# Mutating a nanobody against a DUF177 domain-containing protein

The target was a DUF177 domain-containing protein, possibly just one domain of it: MNYNVSQLLKEPTGSEREFDIDEGGFGDPEYTVDYASGSVTMVRTHHGVWVQGQLTVRVAQDCSRCLTDFSQILELELDEEYFPEVDVRTGRRELPPDDWEGLYIGADHMLDLGEATRQSALAVLPLKPLCKPDCVGICDRCGVDQNHSTCDCYAMEIDPRWAALQSLIIEPGT

The starting nanobody (VHH) was: QVQLVESGGGLVQAEGSLRLSCLVSGDVSDLRNIGWYRQAPGKQREFVARIYSSGRIDYADSVRGRFTISKDNSKKTLYLQMGSLQPEDTAVYYCRLWKGRTYWGQGTQVTVSS

A model of the two together, with the target as the first chain:
């Protein structure tokens, strides 16, 4: 989700742009936002562009216990500053202040709102997500989802998660 | 249920000083992303000064060096110390808070006579 901020960067400090957000699909490989809606304001600062707003997002995750895909709804408050890597007027590379901890606007003057959104979402997501609070998970021997079934796998040697994947495995040397 | 109330405006001679206050009431524990705007008659509202959540402060070029923004979290109050005032600083001054959404005060009139 990219916004051209070249004109905003040429405007005085305090200049603003407002955007209504209603967009799907802008995740990274480890974390995927399925949908985002809300509003953001982009403010010209002395250094760059400040992004501020409120988004409702849906995040696709895998349950840490049963491996089922599920979605989680998050309410995010965006509050991030972006520094332009090049001066919009001259095209010369710029260096941020020594203590810069914010985000960056690339040489094409495109602001990646998805980056601020991903960082805000990661700050609130659990390290071990669960599809539901009382998820009992997969049997560690046969891989059956114990939320829906039972098993008697203490006689089995193989990892149950591999068995549950139903792969066309050629069994070497059983 | 956030409310902002400005005070401290008035009439002042050129080169004089004023201190504006903005009292924030409601469910706000820390004054982050808060600032001042102003609107002269017949003109668009313009940025004056802002404190960002990082603690960095920005000023409009027209007031840099003459105005100082500050806050007191314990009193939930934002301040604008205005020095070396000129007739072109005459405007209604507004407090603005960003907390999930934007909030505005009712404004306080500052009039600088020559």
């Amino acid at each position: 989700m990219n916004y051209n901020v070249s004109q905003l960067l040429k405007e005085p400090t305090g200049s603003e742009r407002e955007f209504d957000i209603d967009e799907g699909g802008f995740g990274d490989p480890e974390y995927t936002v399925d949908y985002a809606s809300g509003s953001v304001t982009m403010v010209r600062t002395h250094h760059g562009v400040w992004v501020q707003g409120q988004l409702t997002v849906r995040v696709a995750q895998d349950c840490s216990r049963c491996l089922t895909d599920f979605s989680q709804i998050l309410e995010l408050e965006l509050d991030e500053e972006y520094f332009p890597e090049v001066d919009v007027r001259t095209g010369r590379r710029e260096l941020p202040p020594d203590d810069w901890e914010g985000l960056y606007i690339g040489a094409d003057h495109m602001l990646d709102l998805g980056e601020a959104t991903r960082q805000s979402a990661l700050a609130v997501l659990p390290l071990k997500p669960l599809c539901k609070p009382d998820c009992v998970g997969i049997c560690d021997r046969c891989g059956v989802d114990q939320n829906h079934s039972t098993c008697d796998c203490y006689a089995m040697e193989i990892d149950p998660r591999w068995a549950a994947l139903q792969s066309l495995i050629i069994e070497p040397g059983t | 249920q956030v409310q902002l109330v400005e005070s401290g405006g008035g009439l002042v001679q050129a080169e004089g000083s004023l201190r504006l206050s903005c009292l924030v009431s409601g469910d706000v524990s820390d004054l982050r992303n808060i600032g001042w705007y102003r609107q002269a008659p017949g003109k668009q509202r313009e940025f004056v000064a802002r404190i960002y959540s990082s603690g960095r402060i920005d000023y409009a070029d027209s007031v840099r060096g003459r105005f100082t923004i500050s806050k007191d979290n314990s009193k939930k109050t934002l301040y604008l110390q205005m020095g070396s005032l000129q007739p072109e600083d005459t405007a209604v001054y507004y407090c603005r808070l960003w907390k999930g959404r934007t909030y505005w005060g009712q404004g306080t009139q500052v009039t600088v006579s020559s």

Residues are numbered sequentially along each chain, not by an antibody scheme. Every structure and binding outcome described here was computed rather than measured.

The site was a group of target strands and their adjoining loops. Target Trp50 and Thr45 offered packing surface, Glu16, Glu77, Asp79 and Glu81 supplied negative charge, and Thr13, His46 and Gln52 added polar groups. The nanobody met this surface with all three CDRs and with framework residues Tyr37 and Phe47. Each mutant was compared with the best design so far, called the reference.

## 1. Ser53Thr

Following Ser53Thr, the complex showed impaired predicted binding. In the reference, CDR2 Ser53 lay against target Trp50 and hydrogen-bonded to target Asp79. Threonine keeps the hydroxyl, so its extra methyl group may have crowded the site or turned that hydroxyl away. The mutant could not be placed with confidence.

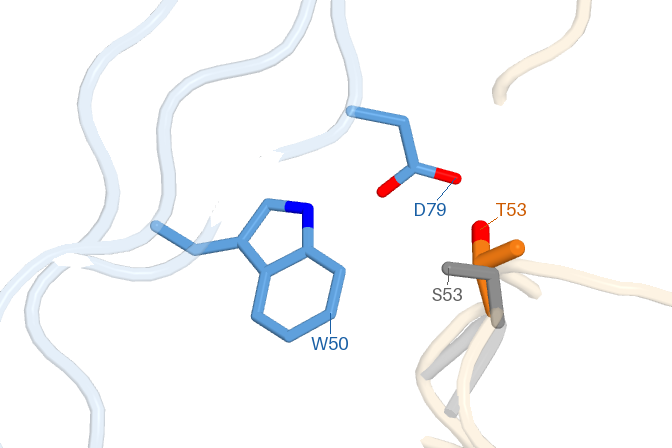
Ser53Thr laid onto the reference pose near target Trp50 and Asp79, with the old side chain gray, the new one orange and target residues blue. Each close-up shows one of several predicted models, with close polar atoms joined by dashes; a bond that most other predictions lack is treated as absent in the text.

## 2. Tyr52Thr

The model suggested that Tyr52Thr hindered recognition of the target. The ring of CDR2 Tyr52 had rested against target Thr45 and Trp50. No reliable pose emerged with threonine, which is probably too short to cover the same surface.

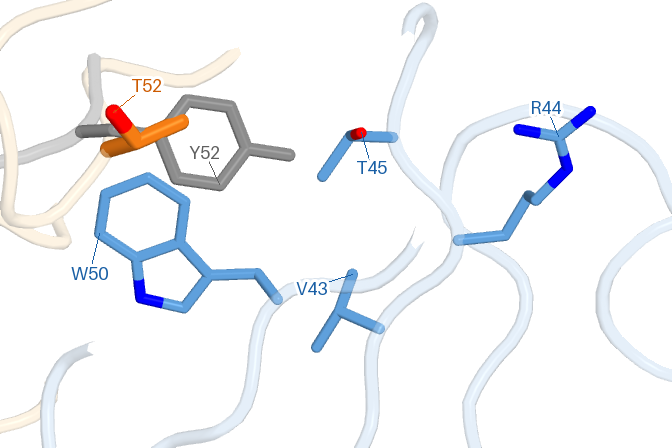
Tyr52Thr laid onto the reference pose, with target Val43, Arg44, Thr45 and Trp50.

## 3. Tyr52Phe + Ser53Ile

Tyr52Phe + Ser53Ile was evaluated next and was predicted to bind more weakly than the reference. Phenylalanine retained the ring that had met target Thr45 and Trp50, but isoleucine could not replace serine's hydrogen bond to target Asp79. The pose was uncertain, and the loss could not be assigned to either mutation alone.

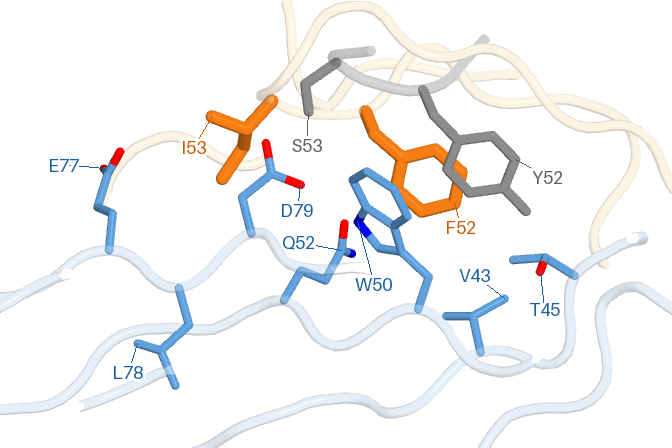
Tyr52Phe + Ser53Ile, with target residues including Thr45, Trp50 and Asp79.

## 4. Arg96Leu

One would expect the Arg96Leu mutant to bind more weakly than the reference. CDR3 Arg96 had formed a salt bridge with target Glu16, which also accepted a hydrogen bond from binder Tyr37. Leucine offers a carboxylate neither charge nor a donor, which may be why no convincing complex formed.

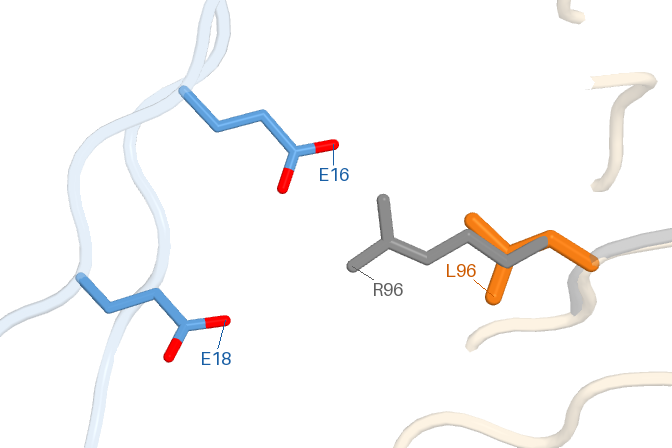
Arg96Leu laid onto the reference pose, with target Glu16 and Glu18.

## 5. Asp58Glu

In mutant Asp58Glu, predicted binding was diminished. CDR2 Asp58 had nestled against target Thr13, Thr45 and His46 and hydrogen-bonded to the His46 backbone. Glutamate preserves the charge but carries it one methylene farther out, so reach probably mattered here. Its placement remained unresolved.

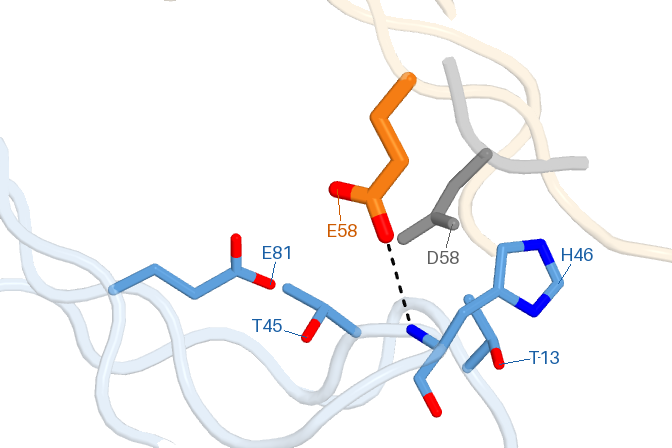
Asp58Glu, with target Thr13, Thr45, His46 and Glu81.

## 6. Ser53Gln + Arg96Asn

After Ser53Gln + Arg96Asn, modelled binding was impaired. Both new residues are polar, but glutamine is much longer than the serine that had bonded to target Asp79, and asparagine cannot form arginine's salt bridge with target Glu16. Either could have cost the mutant a well-defined pose.

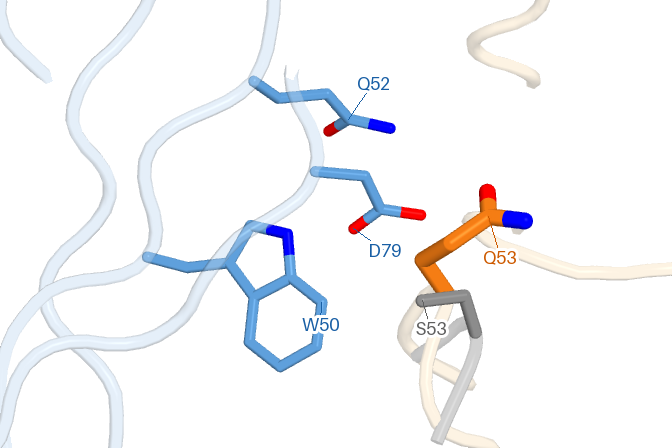
Ser53Gln laid onto the reference pose, with target Trp50, Gln52 and Asp79.

## 7. Arg56His + Gly100Ser

The calculation suggested that Arg56His + Gly100Ser hindered recognition. CDR2 Arg56 had paired with target Glu81, while the backbone of CDR3 Gly100 had hydrogen-bonded to target Glu77. Histidine is shorter and mostly neutral, and serine restricts a backbone more than glycine does. With no dependable pose, the two effects could not be separated.

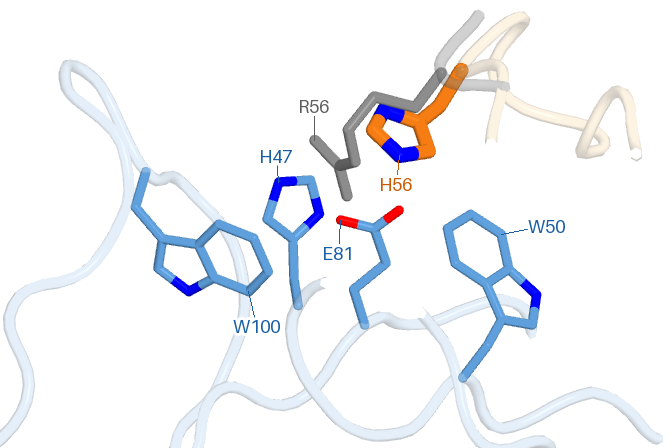
Arg56His, with target His47, Trp50, Glu81 and Trp100.

## 8. Tyr59Arg

The next mutant, Tyr59Arg, was computed to bind more weakly than the reference. CDR2 Tyr59 had only grazed target Thr13, yet the mutant found no settled position on the target. The contacts did not explain this result.

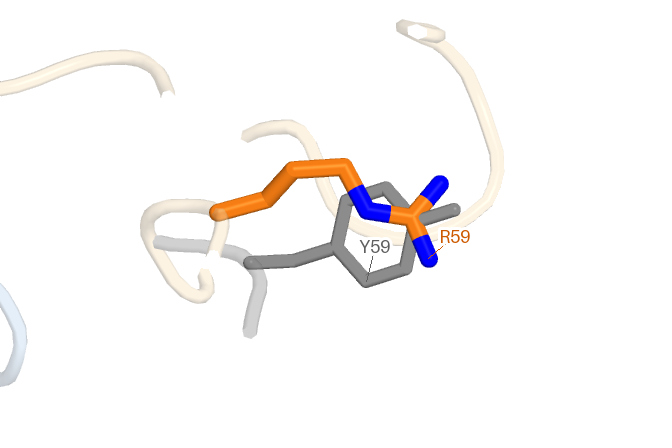
Tyr59Arg, with no target residue close enough to be drawn.

## 9. Tyr59Phe + Lys99His

One would expect Tyr59Phe + Lys99His to loosen binding relative to the reference. Tyr59 and CDR3 Lys99 had made only glancing contact with target Thr13 and Glu77, respectively. The mutations removed a hydroxyl and most of a positive charge, but such marginal contacts hardly accounted for the doubtful pose.

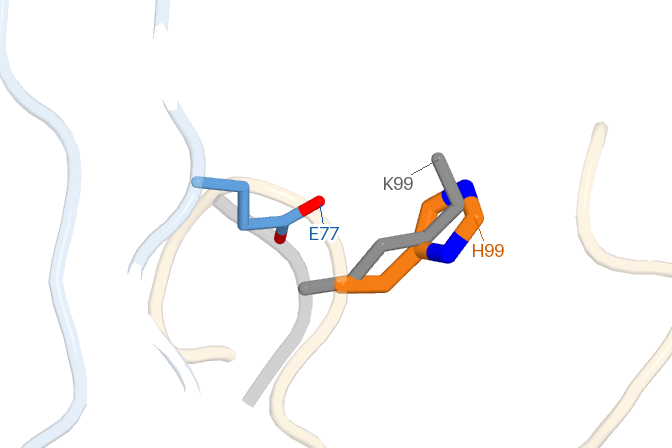
Lys99His laid onto the reference pose, with target Glu77.

## 10. Arg32Lys

In mutant Arg32Lys, predicted binding was enhanced. Neither arginine nor lysine at this CDR1 position made lasting contact with the target. Elsewhere, binder Asn33 and Trp98 both came to rest against target Trp50, so the benefit was probably indirect, perhaps through a shift in how the loops sat. This mutant became the reference.

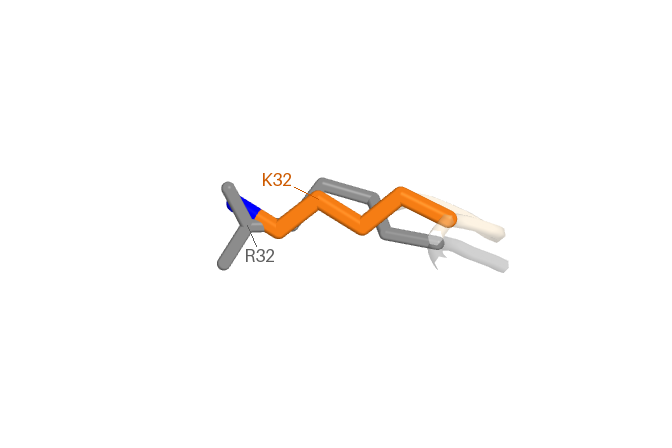
Arg32Lys, with no target residue near enough to be shown.

## 11. Asn33Met + Tyr52Met

Following Asn33Met + Tyr52Met, the complex showed severely impaired predicted binding. CDR1 Asn33 had touched target Trp50 and hydrogen-bonded to Asp79, and Tyr52 had covered target Thr45 and Trp50. Methionine supplies neither an amide donor nor a flat ring. No credible pose remained, although each mutation's share was unknown.

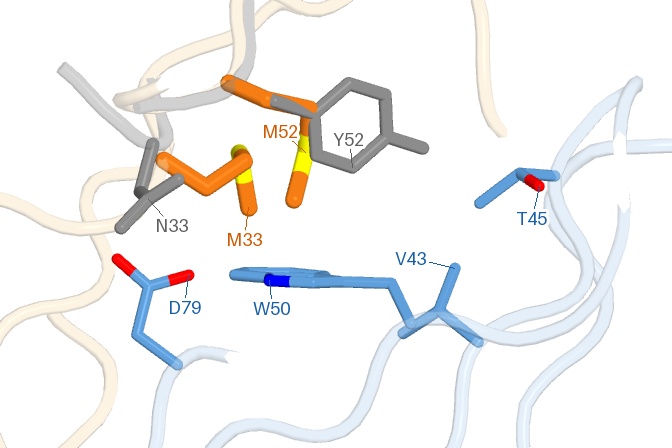
Asn33Met + Tyr52Met laid onto the reference pose, with target Val43, Thr45, Trp50 and Asp79.

## 12. Ser53Gly

The model suggested that Ser53Gly greatly hindered recognition. In this reference, Ser53 contributed only its hydrogen bond to target Asp79. Glycine removed the hydroxyl and would also make the loop more flexible, and the mutant could not be docked reliably. Small size alone was apparently not enough.

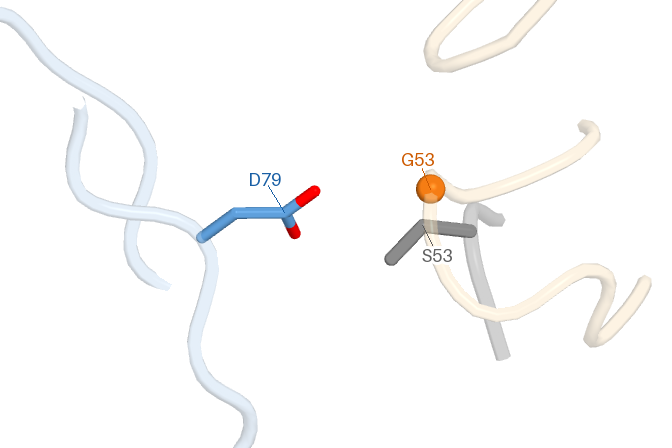
Ser53Gly, with target Asp79.

## 13. Ser53Asp + Ile57Pro

Ser53Asp + Ile57Pro was evaluated and predicted to bind far more weakly than the reference. Aspartate would put a negative charge where serine had donated a hydrogen bond to target Asp79. Ile57 had no persistent target contact, but proline could have distorted CDR2 between the contacting residues Arg56 and Asp58. Either might explain the poorly determined pose.

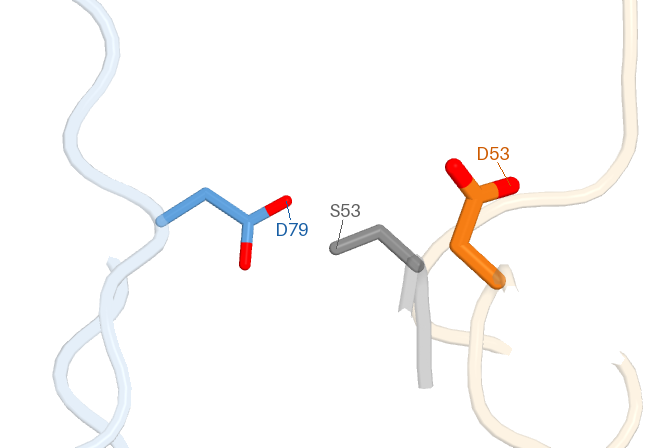
Ser53Asp laid onto the reference pose, with target Asp79.

## 14. Ser54Asn + Lys99Tyr

One would expect the Ser54Asn + Lys99Tyr mutant to bind much more tightly than the reference. CDR2 Ser54 had made no consistent contact, whereas the longer asparagine reached target Trp50, where a planar amide could suit the indole ring. Lys99 had just brushed target Glu77, and Tyr99 held no stable contact.

The surrounding interface also shifted. Binder Arg50 regained the hydrogen bond to target Gln52 seen in the starting design, and the Gly100 backbone bonded to target Gln54, while binder Asn33 and Trp98 lost their packing against Trp50. Neither mutation was tested alone, so the gain belonged to the pair. Both were carried forward with Lys32 as the new reference.

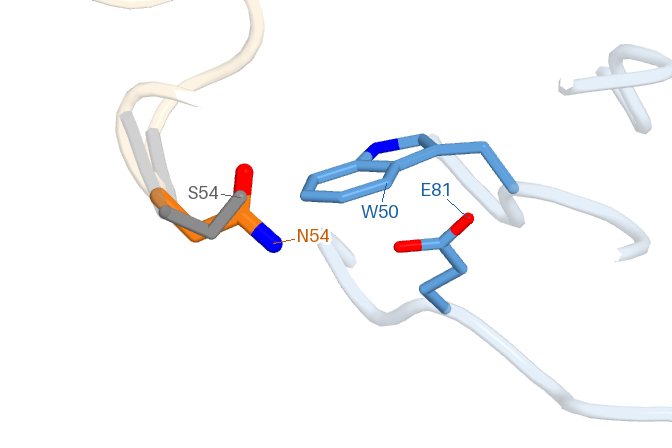
Ser54Asn, with target Trp50 and Glu81.

## 15. Arg56Gln + Trp98Lys

In mutant Arg56Gln + Trp98Lys, predicted binding was sharply diminished. By now Arg56 formed salt bridges with target Glu81 and Asp99 and a hydrogen bond to His47, while CDR3 Trp98 lay against target Gln52. Glutamine gave up the charge and lysine the broad ring. Either loss, or both, could have left the complex without a trustworthy pose.

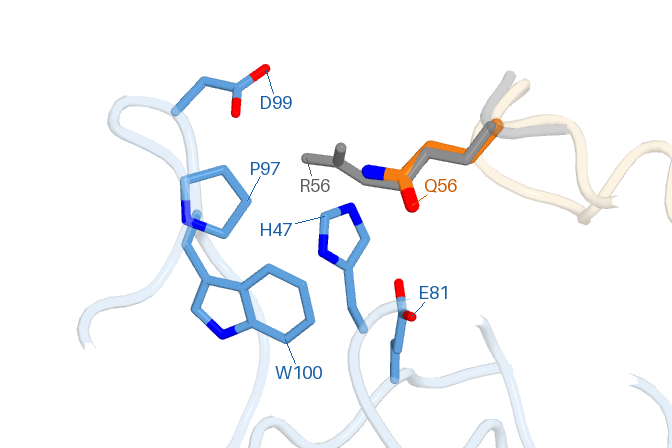
Arg56Gln laid onto the reference pose, with target His47, Glu81, Pro97, Asp99 and Trp100.

## 16. Ser53Arg

Following Ser53Arg, modelled binding was greatly impaired. Arginine might in principle have replaced serine's hydrogen bond to target Asp79 with a salt bridge, but no clear binding mode appeared. Taken with the threonine and glycine mutants, this suggested that the position needed a hydroxyl with very little bulk around it.

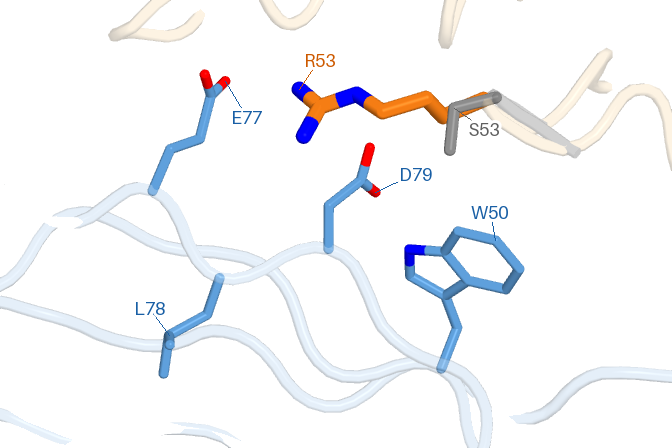
Ser53Arg laid onto the reference pose, with target Trp50, Glu77, Leu78 and Asp79.

## What this target wants from a binder

The best design carried Arg32Lys + Ser54Asn + Lys99Tyr. It was predicted to bind far better than the starting nanobody, with moderate confidence in its interface: QVQLVESGGGLVQAEGSLRLSCLVSGDVSDLKNIGWYRQAPGKQREFVARIYSNGRIDYADSVRGRFTISKDNSKKTLYLQMGSLQPEDTAVYYCRLWYGRTYWGQGTQVTVSS

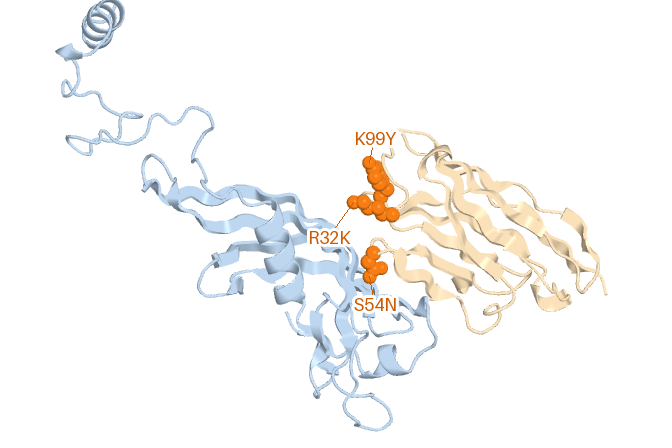
The whole final complex, with the target pale blue, the binder pale orange and side chains that differ from the start as orange spheres.

The predictions favored a binder whose CDR2 carried much of the interface. That meant an aromatic Tyr52 against target Thr45 and Trp50, a small hydroxyl-bearing Ser53 for target Asp79, and a short Asp58 at the target His46 backbone. Long, positive side chains suited the acidic patches, with Arg96 facing target Glu16 and Arg56 facing Glu81 and Asp99, although Arg56 was only changed alongside other residues.

Binder Asn33, Tyr37, Arg50 and the Gly100 backbone supplied further hydrogen bonds, and Phe47 and Trp98 added aromatic packing, but none was tested on its own. The predicted gains came from positions with little or no initial contact: Lys32, and Asn54 together with Tyr99. Such positions were not automatically free to change, as Tyr59Arg showed.

The predictions argued against replacing Ser53, shrinking Tyr52, lengthening Asp58 or removing the arginine charges. Even conservative mutations fared poorly where a short side chain already made a hydrogen bond to the target.